# A helical minibinder on a thioredoxin-like surface

The surface covered by this binder ran from a helix of the target across the neighbouring strands to an adjoining loop. It had a largely nonpolar middle, acidic side chains at one end and lysines along one edge. The target was a thioredoxin domain-containing protein 17-like protein from Aculeata, or possibly one domain of it.

Target sequence: MVPSMERRYVQGYEKFLEVTNLGSIQEHPDYVLFTGTKLPDTGKSWCSDCVEAEPFIEAGFADAPQDTVLLIVEVGDRAFWKDPNCPFRTDRCTRLKVLPTLVKWRTEKRLEGSILLHNWCL

The starting binder had 65 residues and made most of its contacts through its first helix.

Starting sequence: QSLRDQRLWILIAGNFLAWQVVKAGRRAAREAGEEEPSEETEREIYRLAEIVKALYLRTMFKKLQ

Here is the predicted structure of the unmutated complex.
């Protein structure tokens, strides 16, 4: 049995900062997925695009080396996300416009929601 | 970037693109007043994404020669 890659889960902007700004280089994730927070009554995100995209995203990581680290960030509830002052939107390091957004951490490479024209790798 | 890292990104991006295509097709069908794509059609989109990923990887390895 081959060990699977590591998935780390954090909730909220402050925890995201703690993991990414205070961790050592060896503890930094390779990828970060920003997604809508799961609702307690359904166990599913309020973000329908995030729910729909989940199996496609998981399929992309299916052959990831075991030392790959994916940080999954639940950004908050819908009201928090929709606020134009949401820190995930205003932070120069994240500048999120849409969910889900998948980032190759510490690079310019990102995949942004259902916006087909924005997913070019540079 | 190692070839391993580049290959993984292509696989991740290819699957994400497949979702975006499925989503766009569902939206286009709704806007045209047509039925949404069948499961079989969406599986064909997956197959096309696999072909595109394979072609992209061949092109990348050819440039490394």
């Amino acid at each position: 049995m081959v060990p699977s890659m590591e998935r780390r889960y954090v909730q909220g902007y402050e925890k995201f900062l703690e993991v990414t700004n205070l961790g050592s280089i060896q503890e930094h994730p390779d990828y970060v997925l920003f997604t809508g927070t799961k609702l307690p009554d359904t166990g599913k995100s309020w973000c329908s695009d995030c729910v729909e995209a989940e199996p496609f995203i998981e399929a992309g990581f299916a052959d990831a080396p075991q030392d790959t680290v994916l940080l999954i960030v639940e950004v908050g509830d819908r009201a928090f996300w929709k606020d134009p002052n949401c820190p995930f939107r205003t932070d120069r390091c994240t500048r999120l416009k849409v969910l889900p957004t998948l980032v190759k951490w510490r690079t310019e490479k990102r995949l942004e929601g259902s916006i087909l024209l924005h997913n070019w790798c540079l | 970037q190692s070839l391993r890292d580049q290959r993984l990104w292509i696989l991740i991006a290819g699957n994400f693109l497949a979702w975006q295509v499925v989503k766009a097709g569902r939206r286009a069908a709704r806007e045209a007043g047509e039925e949404e794509p069948s499961e079989e059609t969406e599986r064909e989109i997956y197959r096309l994404a696999e072909i595109v990923k394979a072609l992209y990887l061949r092109t990348m390895f050819k440039k490394l020669q």

All structures and binding changes described here were computed, not measured. In each round, a script edited the best design so far, the incumbent, and the variant was compared with it. Edited residues belong to the binder, and the residues they touch belong to the target.

## Round 1: L17V + Q20L + Y46L

Leu17 had no lasting contact with the target. Gln20 hydrogen-bonded to the backbone of Gly113 and Ile115 and touched Leu116, while Tyr46 rested on Phe56.

Predicted binding was essentially unchanged, so the starting design stayed. Leu20 lay against Gly113 and Leu46 still reached Phe56. The glutamine's hydrogen bonds seemed dispensable, although opposing effects could have cancelled.

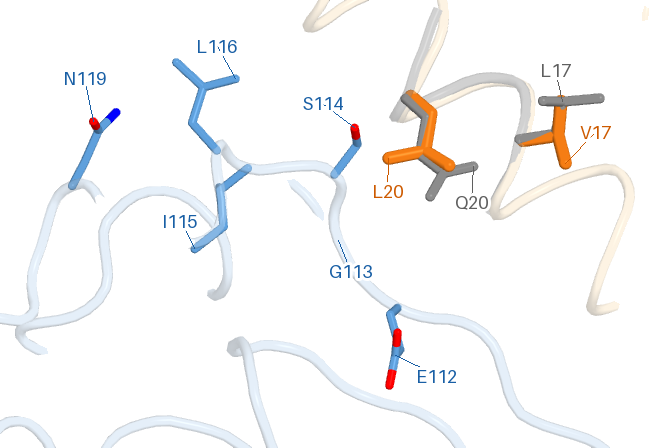
Q20L and L17V, with old side chains in gray, new ones in orange and target residues, including Gly113, Ile115 and Leu116, in blue. Here and below, any dashes link polar atoms that lie close in one sampled model; the text counts only contacts that most of the models share.

## Round 2: Q1N + R4E + L8K + A13L

Gln1 was free of the target. Arg4 touched Pro65 and formed a salt bridge with Asp67, Leu8 lay against Tyr31 and Ala64, and Ala13 met Leu111.

The variant was predicted to bind far more weakly and could not be placed reliably. Glu4 may have been repelled by Asp67, and Lys8 would have brought charge into a nonpolar contact.

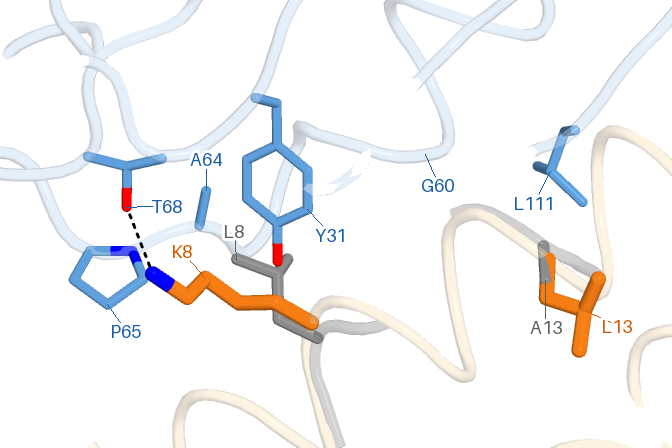
L8K and A13L beside target Tyr31, Ala64 and Leu111.

## Round 3: R4Y + D5E + W9F + Q20Y

Arg4 paired with Asp67, Asp5 grazed Tyr31, and Gln20 bonded to the loop backbone. Trp9 spread across Tyr31, Lys104, Lys109, Arg110 and Leu111.

Much weaker binding was predicted, with no dependable pose. Phenylalanine offers less surface than tryptophan and may have covered the strands poorly, but the other edits could also have been responsible.

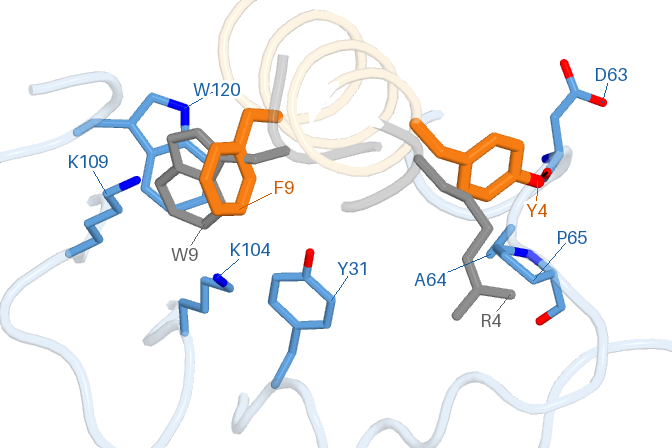
W9F and R4Y near target Tyr31, Pro65, Lys104 and Lys109.

## Round 4: N15D + L17A + K23L

Asn15 sat over Ala59 and Gly60, and Leu17 made no regular contact. Lys23 formed a salt bridge with Asp49 and touched Ser114.

Predicted binding fell sharply, and the binder's placement became uncertain. Removing a positive charge and adding a negative one plausibly suited the acidic target helix badly.

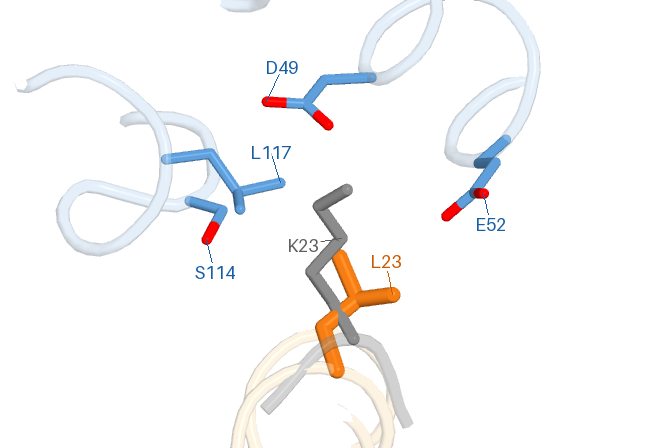
K23L near target Asp49, Glu52 and Ser114.

## Round 5: N15H + V22I + Y46F

All three positions faced the target helix, with Asn15 at Ala59 and Gly60, and both Val22 and Tyr46 at Phe56.

This variant was predicted to bind more tightly and became the incumbent. His15 additionally reached Phe56, Ile22 stayed against it, and Phe46 extended to Ala59. On the binder's second helix, Lys53 gained a hydrogen bond to the Ala59 backbone and a salt bridge with Asp63, which the binder's Leu57 now also touched. Fuller coverage of the target helix was a likely reason, though no edit could be credited alone.

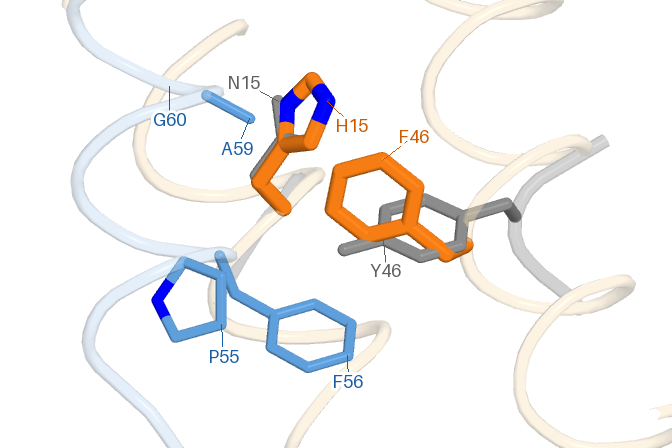
N15H and Y46F around target Phe56, Ala59 and Gly60.

## Round 6: I12L + A13P + I22V + E50D

Ile12 nestled among Tyr31, Gly60 and Phe61. Ala13 met Leu111, Ile22 met Phe56, and Glu50 brushed Ala59.

The prediction was for far weaker binding, without a trustworthy complex. Proline lacks the backbone NH that a helix needs, so Pro13 may have distorted the main binding helix.

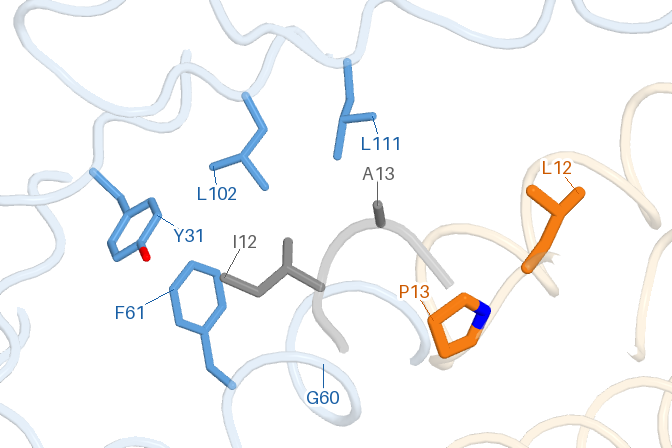
I12L and A13P, overlaid on the incumbent's pose, near target Tyr31, Phe61 and Leu111.

## Round 7: W9E + I12S + H15V + F46L

Trp9 covered the strands and Ile12 sat between Tyr31 and Phe61. His15 and Phe46 both lay against Phe56 and Ala59, with His15 also at Gly60.

This combination was expected to bind much more weakly, and no convincing arrangement emerged. Every edit shrank a contacting side chain, and Glu9 and Ser12 probably left nonpolar target surface poorly covered.

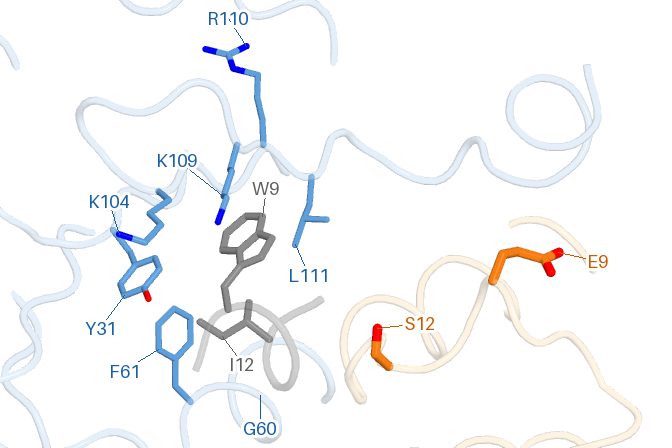
W9E and I12S, superposed on the incumbent's pose, near target Tyr31, Phe61 and Leu111.

## Round 8: I12V + F16Q + V21N

Ile12 touched Tyr31, Gly60 and Phe61, while Phe16 spanned Ile57, Leu111, Glu112 and Gly113. Val21 only skimmed Leu116.

Binding was predicted to be far weaker, and the pose was unreliable. A shorter side chain at 12 and a polar amide at 16 would both be expected to erode the hydrophobic centre.

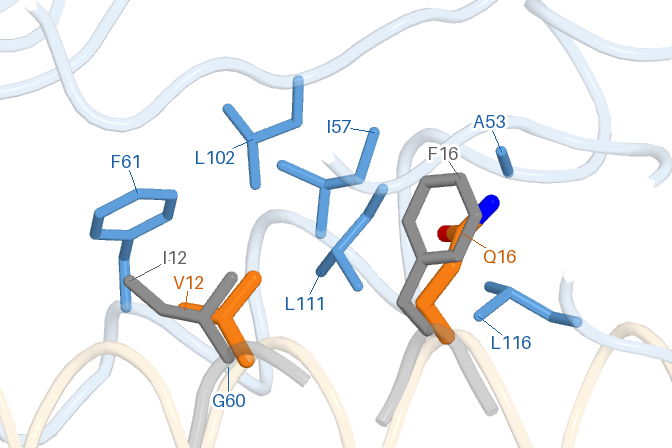
F16Q and I12V among target Ile57, Phe61 and Leu111.

## Round 9: L8F + I12L + V21Q + E31D

Leu8 and Ile12 shared Tyr31, with Leu8 also at Ala64 and Ile12 at Gly60 and Phe61. Val21 was marginal to the interface, and the binder's Glu31 lay outside it.

The variant was predicted to bind more weakly. Phe8 added contacts with Phe61 and Asp63, Leu12 kept the same partners, and Gln21 lost touch with Leu116. These contacts did not explain the decline, although a subtly poorer fit was possible.

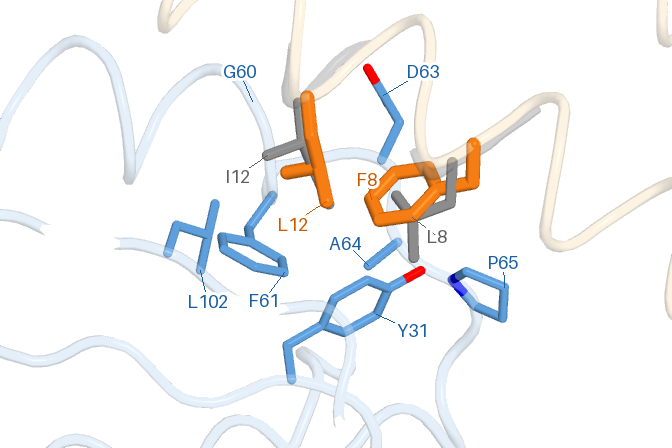
L8F and I12L against target Tyr31, Phe61 and Ala64.

## Round 10: L11I + H15Q + F16P + E50P

Leu11 and Glu50 lightly touched Gly60 and Ala59, respectively. His15 lay along the target helix, and Phe16 reached from Ile57 to Gly113.

Predicted binding weakened greatly, leaving the pose in doubt. A proline in each binder helix probably disturbed the fold, besides removing the central ring at 16.

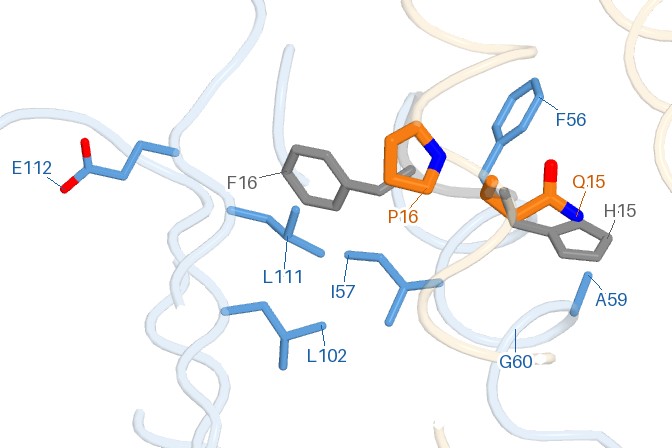
F16P and H15Q, set on the incumbent's pose, near target Phe56, Ile57 and Leu111.

## Round 11: W9Y + H15F + I22M + L57N

Trp9 lay across the strands, His15 and Ile22 touched Phe56, and the binder's Leu57 met Asp63.

Weaker binding was predicted. Tyr9 made a backbone hydrogen bond with Tyr31 but no longer reached Arg110. Phe15 and Met22 kept their partners, Asn57 hydrogen-bonded to Asp63, and the binder's Gln20 bonded to the Glu112 backbone. Meanwhile, the binder lost a salt bridge from Lys23 to Glu52 and the bond from Lys53 to Ala59. The new polar contacts apparently did not make up for these losses and the smaller ring at 9.

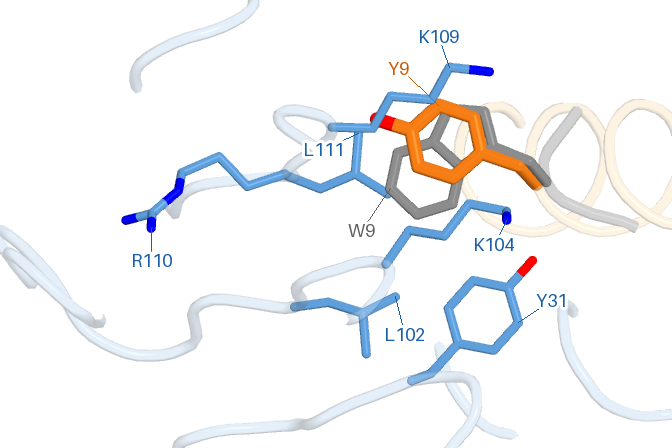
W9Y over target Tyr31, Lys104, Arg110 and Leu111.

## Round 12: R4M + W9D + W19T + R26Y

Arg4 and Arg26 formed salt bridges with Asp67 and Glu52, and Trp9 covered the strands. Trp19 lay between the target helix, at Asp49, Glu52, Ala53 and Phe56, and loop residues Pro100, Gly113 and Ser114.

The variant was predicted to bind far more weakly, with no credible placement. Losing both tryptophans and both charge pairs probably removed too much of the interface.

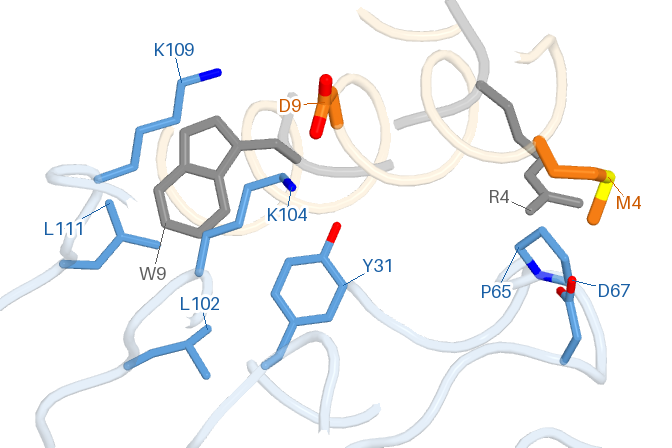
W9D and R4M, overlaid on the incumbent's pose, near target Tyr31, Asp67 and Lys104.

## Round 13: W9Q + F16A + L17F + E50F

Trp9 and Phe16 flanked Leu111. Leu17 touched Leu116 in this incumbent, and Glu50 grazed Ala59.

Computed binding dropped steeply, and the complex was poorly defined. New rings at the margin seemed unable to replace those removed from the centre.

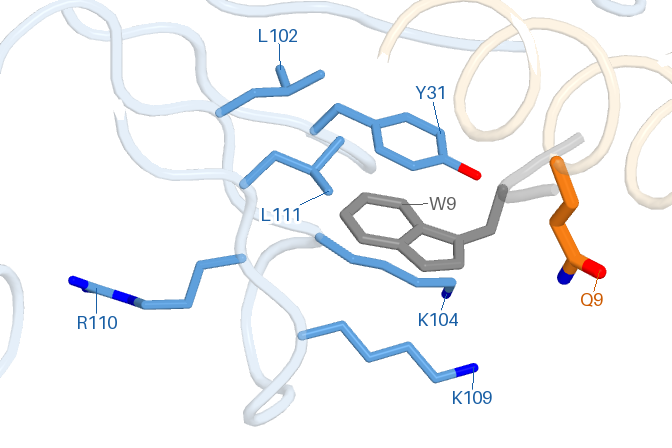
W9Q, placed on the incumbent's pose, near target Tyr31, Lys104 and Leu111.

## Round 14: L11Y + R27M + E31L + F46L

Leu11 skimmed Gly60, Arg27 skimmed Ser114 and Ile115, and the binder's Glu31 stood clear. Phe46 lay against Phe56 and Ala59.

This design was predicted to bind more weakly. Tyr11 and Met27 remained peripheral, and Leu46 touched only Phe56. Among the binder's other residues, His15 left Phe56, Lys53 lost its bond to Ala59, Lys23 traded its Glu52 salt bridge for contact with Asp49, and Gln20 bonded to the Glu112 backbone. Looser coverage of the helix may have contributed, though leucine at 46 had been tolerated in round 1.

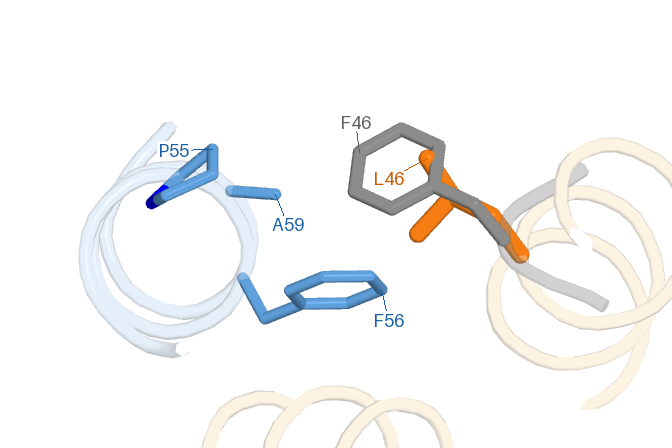
F46L beside target Pro55, Phe56 and Ala59.

## Round 15: D5E + A13T + Q20L + L57Q

Asp5 brushed Tyr31 and Lys104, and Ala13 met Leu111. Gln20 hydrogen-bonded to the Gly113 backbone and touched Ser114 and Leu116, while the binder's Leu57 met Asp63.

The variant was predicted to bind far more tightly and became the incumbent. Glu5 and Thr13 kept the old partners, and Gln57 came away from the target. Leu20 settled against Gly113 and Ile115, and the binder's Lys23 now hydrogen-bonded to the Gly113 backbone. Its Glu52 salt bridge disappeared, as did the contacts of His15 and Phe46 with Phe56.

A nonpolar side chain may have suited the loop once lysine satisfied the backbone. However, Q20L had brought no net gain in round 1, so the credit belonged to the combination.

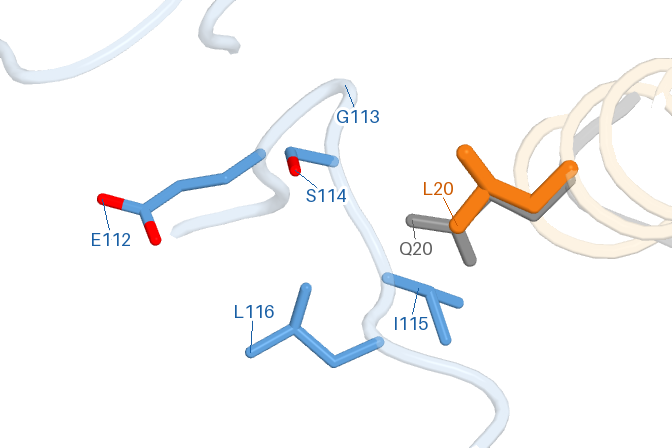
Q20L along the target loop containing Gly113, Ile115 and Leu116.

## Round 16: E5W + H15Y + F16L

Glu5 lightly touched Tyr31 and Lys104, His15 covered Ala59 and Gly60, and Phe16 spanned Ile57, Leu111, Glu112 and Gly113.

Much weaker binding was predicted. Trp5 reached Asp30, Tyr31 and Thr68, Tyr15 added Phe56, and the binder's Leu8 and Trp9 gained neighbours. Yet Leu16 fell short of Glu112 and Gly113, and the binder's Ile12 and Lys23 lost hold of Tyr31 and Gly113, respectively. Added bulk elsewhere apparently could not offset a looser centre.

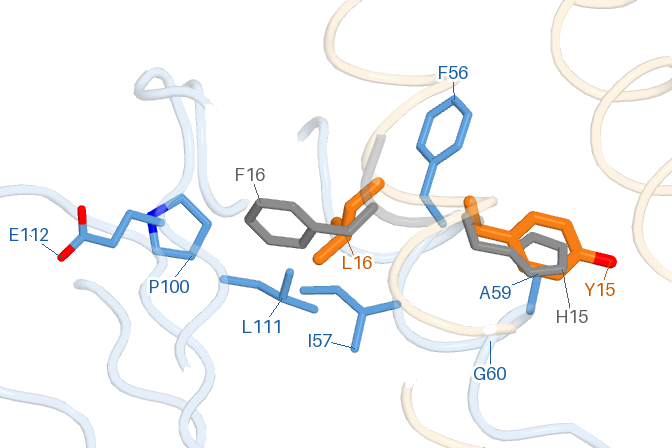
F16L and H15Y near target Phe56, Ile57, Leu111 and Glu112.

## Round 17: G14A + M60T + F61A + K62R

The binder's Gly14, on its first helix, and its Met60, Phe61 and Lys62, on the second, had no persistent contact with the target.

The variant was predicted to bind far more weakly. The new residues also stayed off the target, and the binder's Phe46 even regained Phe56 and Ala59. The contacts offered no explanation, but the edits may have upset packing between the binder's own helices.

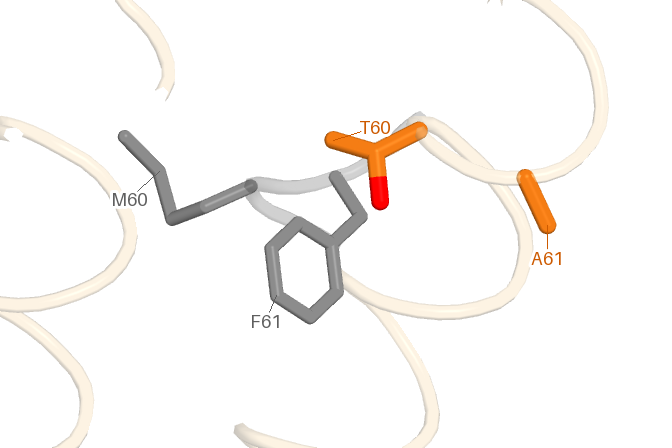
M60T and F61A, with the old binder laid onto the new pose and no target residue near enough to be drawn.

## Round 18: E5R + L11M + A18E + R26K

Glu5 and Leu11 made only glancing contacts, Ala18 touched Phe56, and Arg26 formed a salt bridge with Glu52.

Predicted binding hardly moved, and the incumbent was retained. Arg5 gained a salt bridge with Asp30, whereas Lys26 only brushed Glu52. Glu18 still touched Phe56, and Met11 remained marginal. One charge pair may have offset the other, or neither may have mattered much.

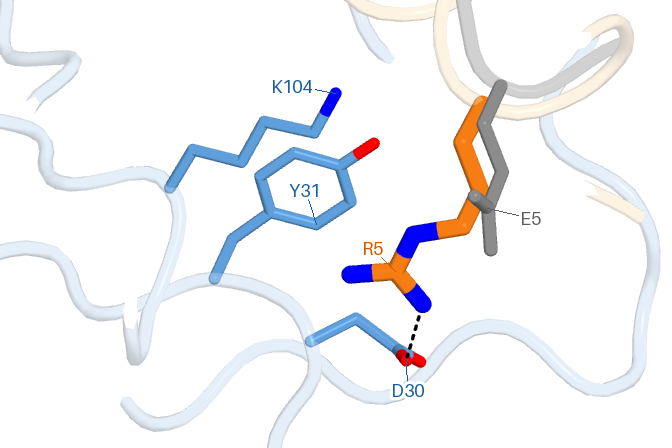
E5R near target Asp30, Tyr31 and Lys104.

## Round 19: L8E + I12V + W19H + L20A

Leu8 and Ile12 lay against Tyr31, Trp19 bridged the target's helix and loops, and Leu20 touched Gly113 and Ile115.

This variant was expected to bind far more weakly. Glu8 hydrogen-bonded to Tyr31 and Thr68, but Val12 lost Tyr31, His19 lost Asp49, Pro100 and Gly113, and Ala20 merely grazed Ser114. The binder's Phe16 shifted from Glu112 and Gly113 to Leu102, and its Lys23 lost the backbone bond. The smaller side chains probably loosened the grip on the loop.

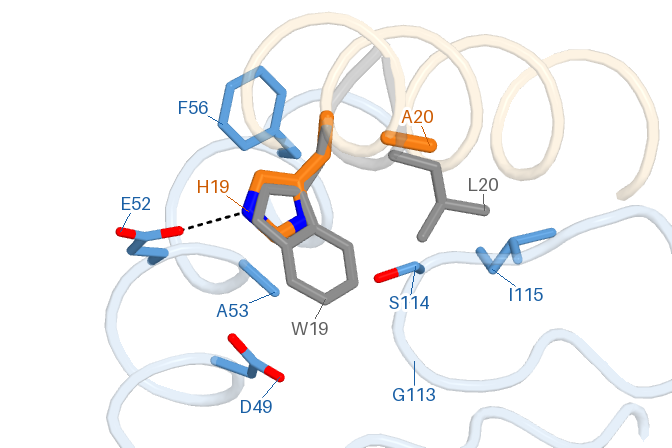
W19H and L20A between target Phe56, Asp49, Gly113 and Ile115.

## What this target wants from a binder

The best design came from round 15 and carried D5E + A13T + N15H + Q20L + V22I + Y46F + L57Q. It was predicted to bind far more tightly than the starting design, with a confidently modelled interface.

Final sequence: QSLREQRLWILITGHFLAWLVIKAGRRAAREAGEEEPSEETEREIFRLAEIVKALYQRTMFKKLQ

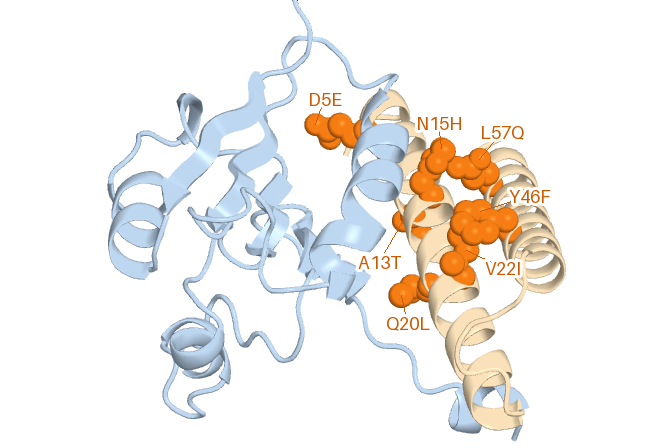
The final complex, with the target in pale blue, the binder in pale orange and side chains that differ from the start as orange spheres.

The predictions favored large aromatic side chains along the binder's first helix: Trp9 over the strands, Phe16 between target Ile57 and Leu111, and Trp19 between target Phe56 and Pro100. Aliphatic Leu8 and Ile12 covered the patch around target Tyr31. Every variant that changed one of these positions was predicted to bind more weakly, although none was changed alone.

Around this centre, the favored design placed Thr13 at target Leu111, His15 over Ala59 and Gly60, Ile22 at Phe56 and Leu20 against the Gly113 loop. The binder's Lys23 and Arg26 met the acidic end of the helix, with the lysine also bonding to the loop backbone. Positions 5, 11, 18 and 26 appeared more forgiving.

The predictions argued against smaller or polar replacements in the centre, prolines within the helices and casual changes to residues that might support the binder's fold. Extra contacts at the rim did not rescue designs that gave up central ones.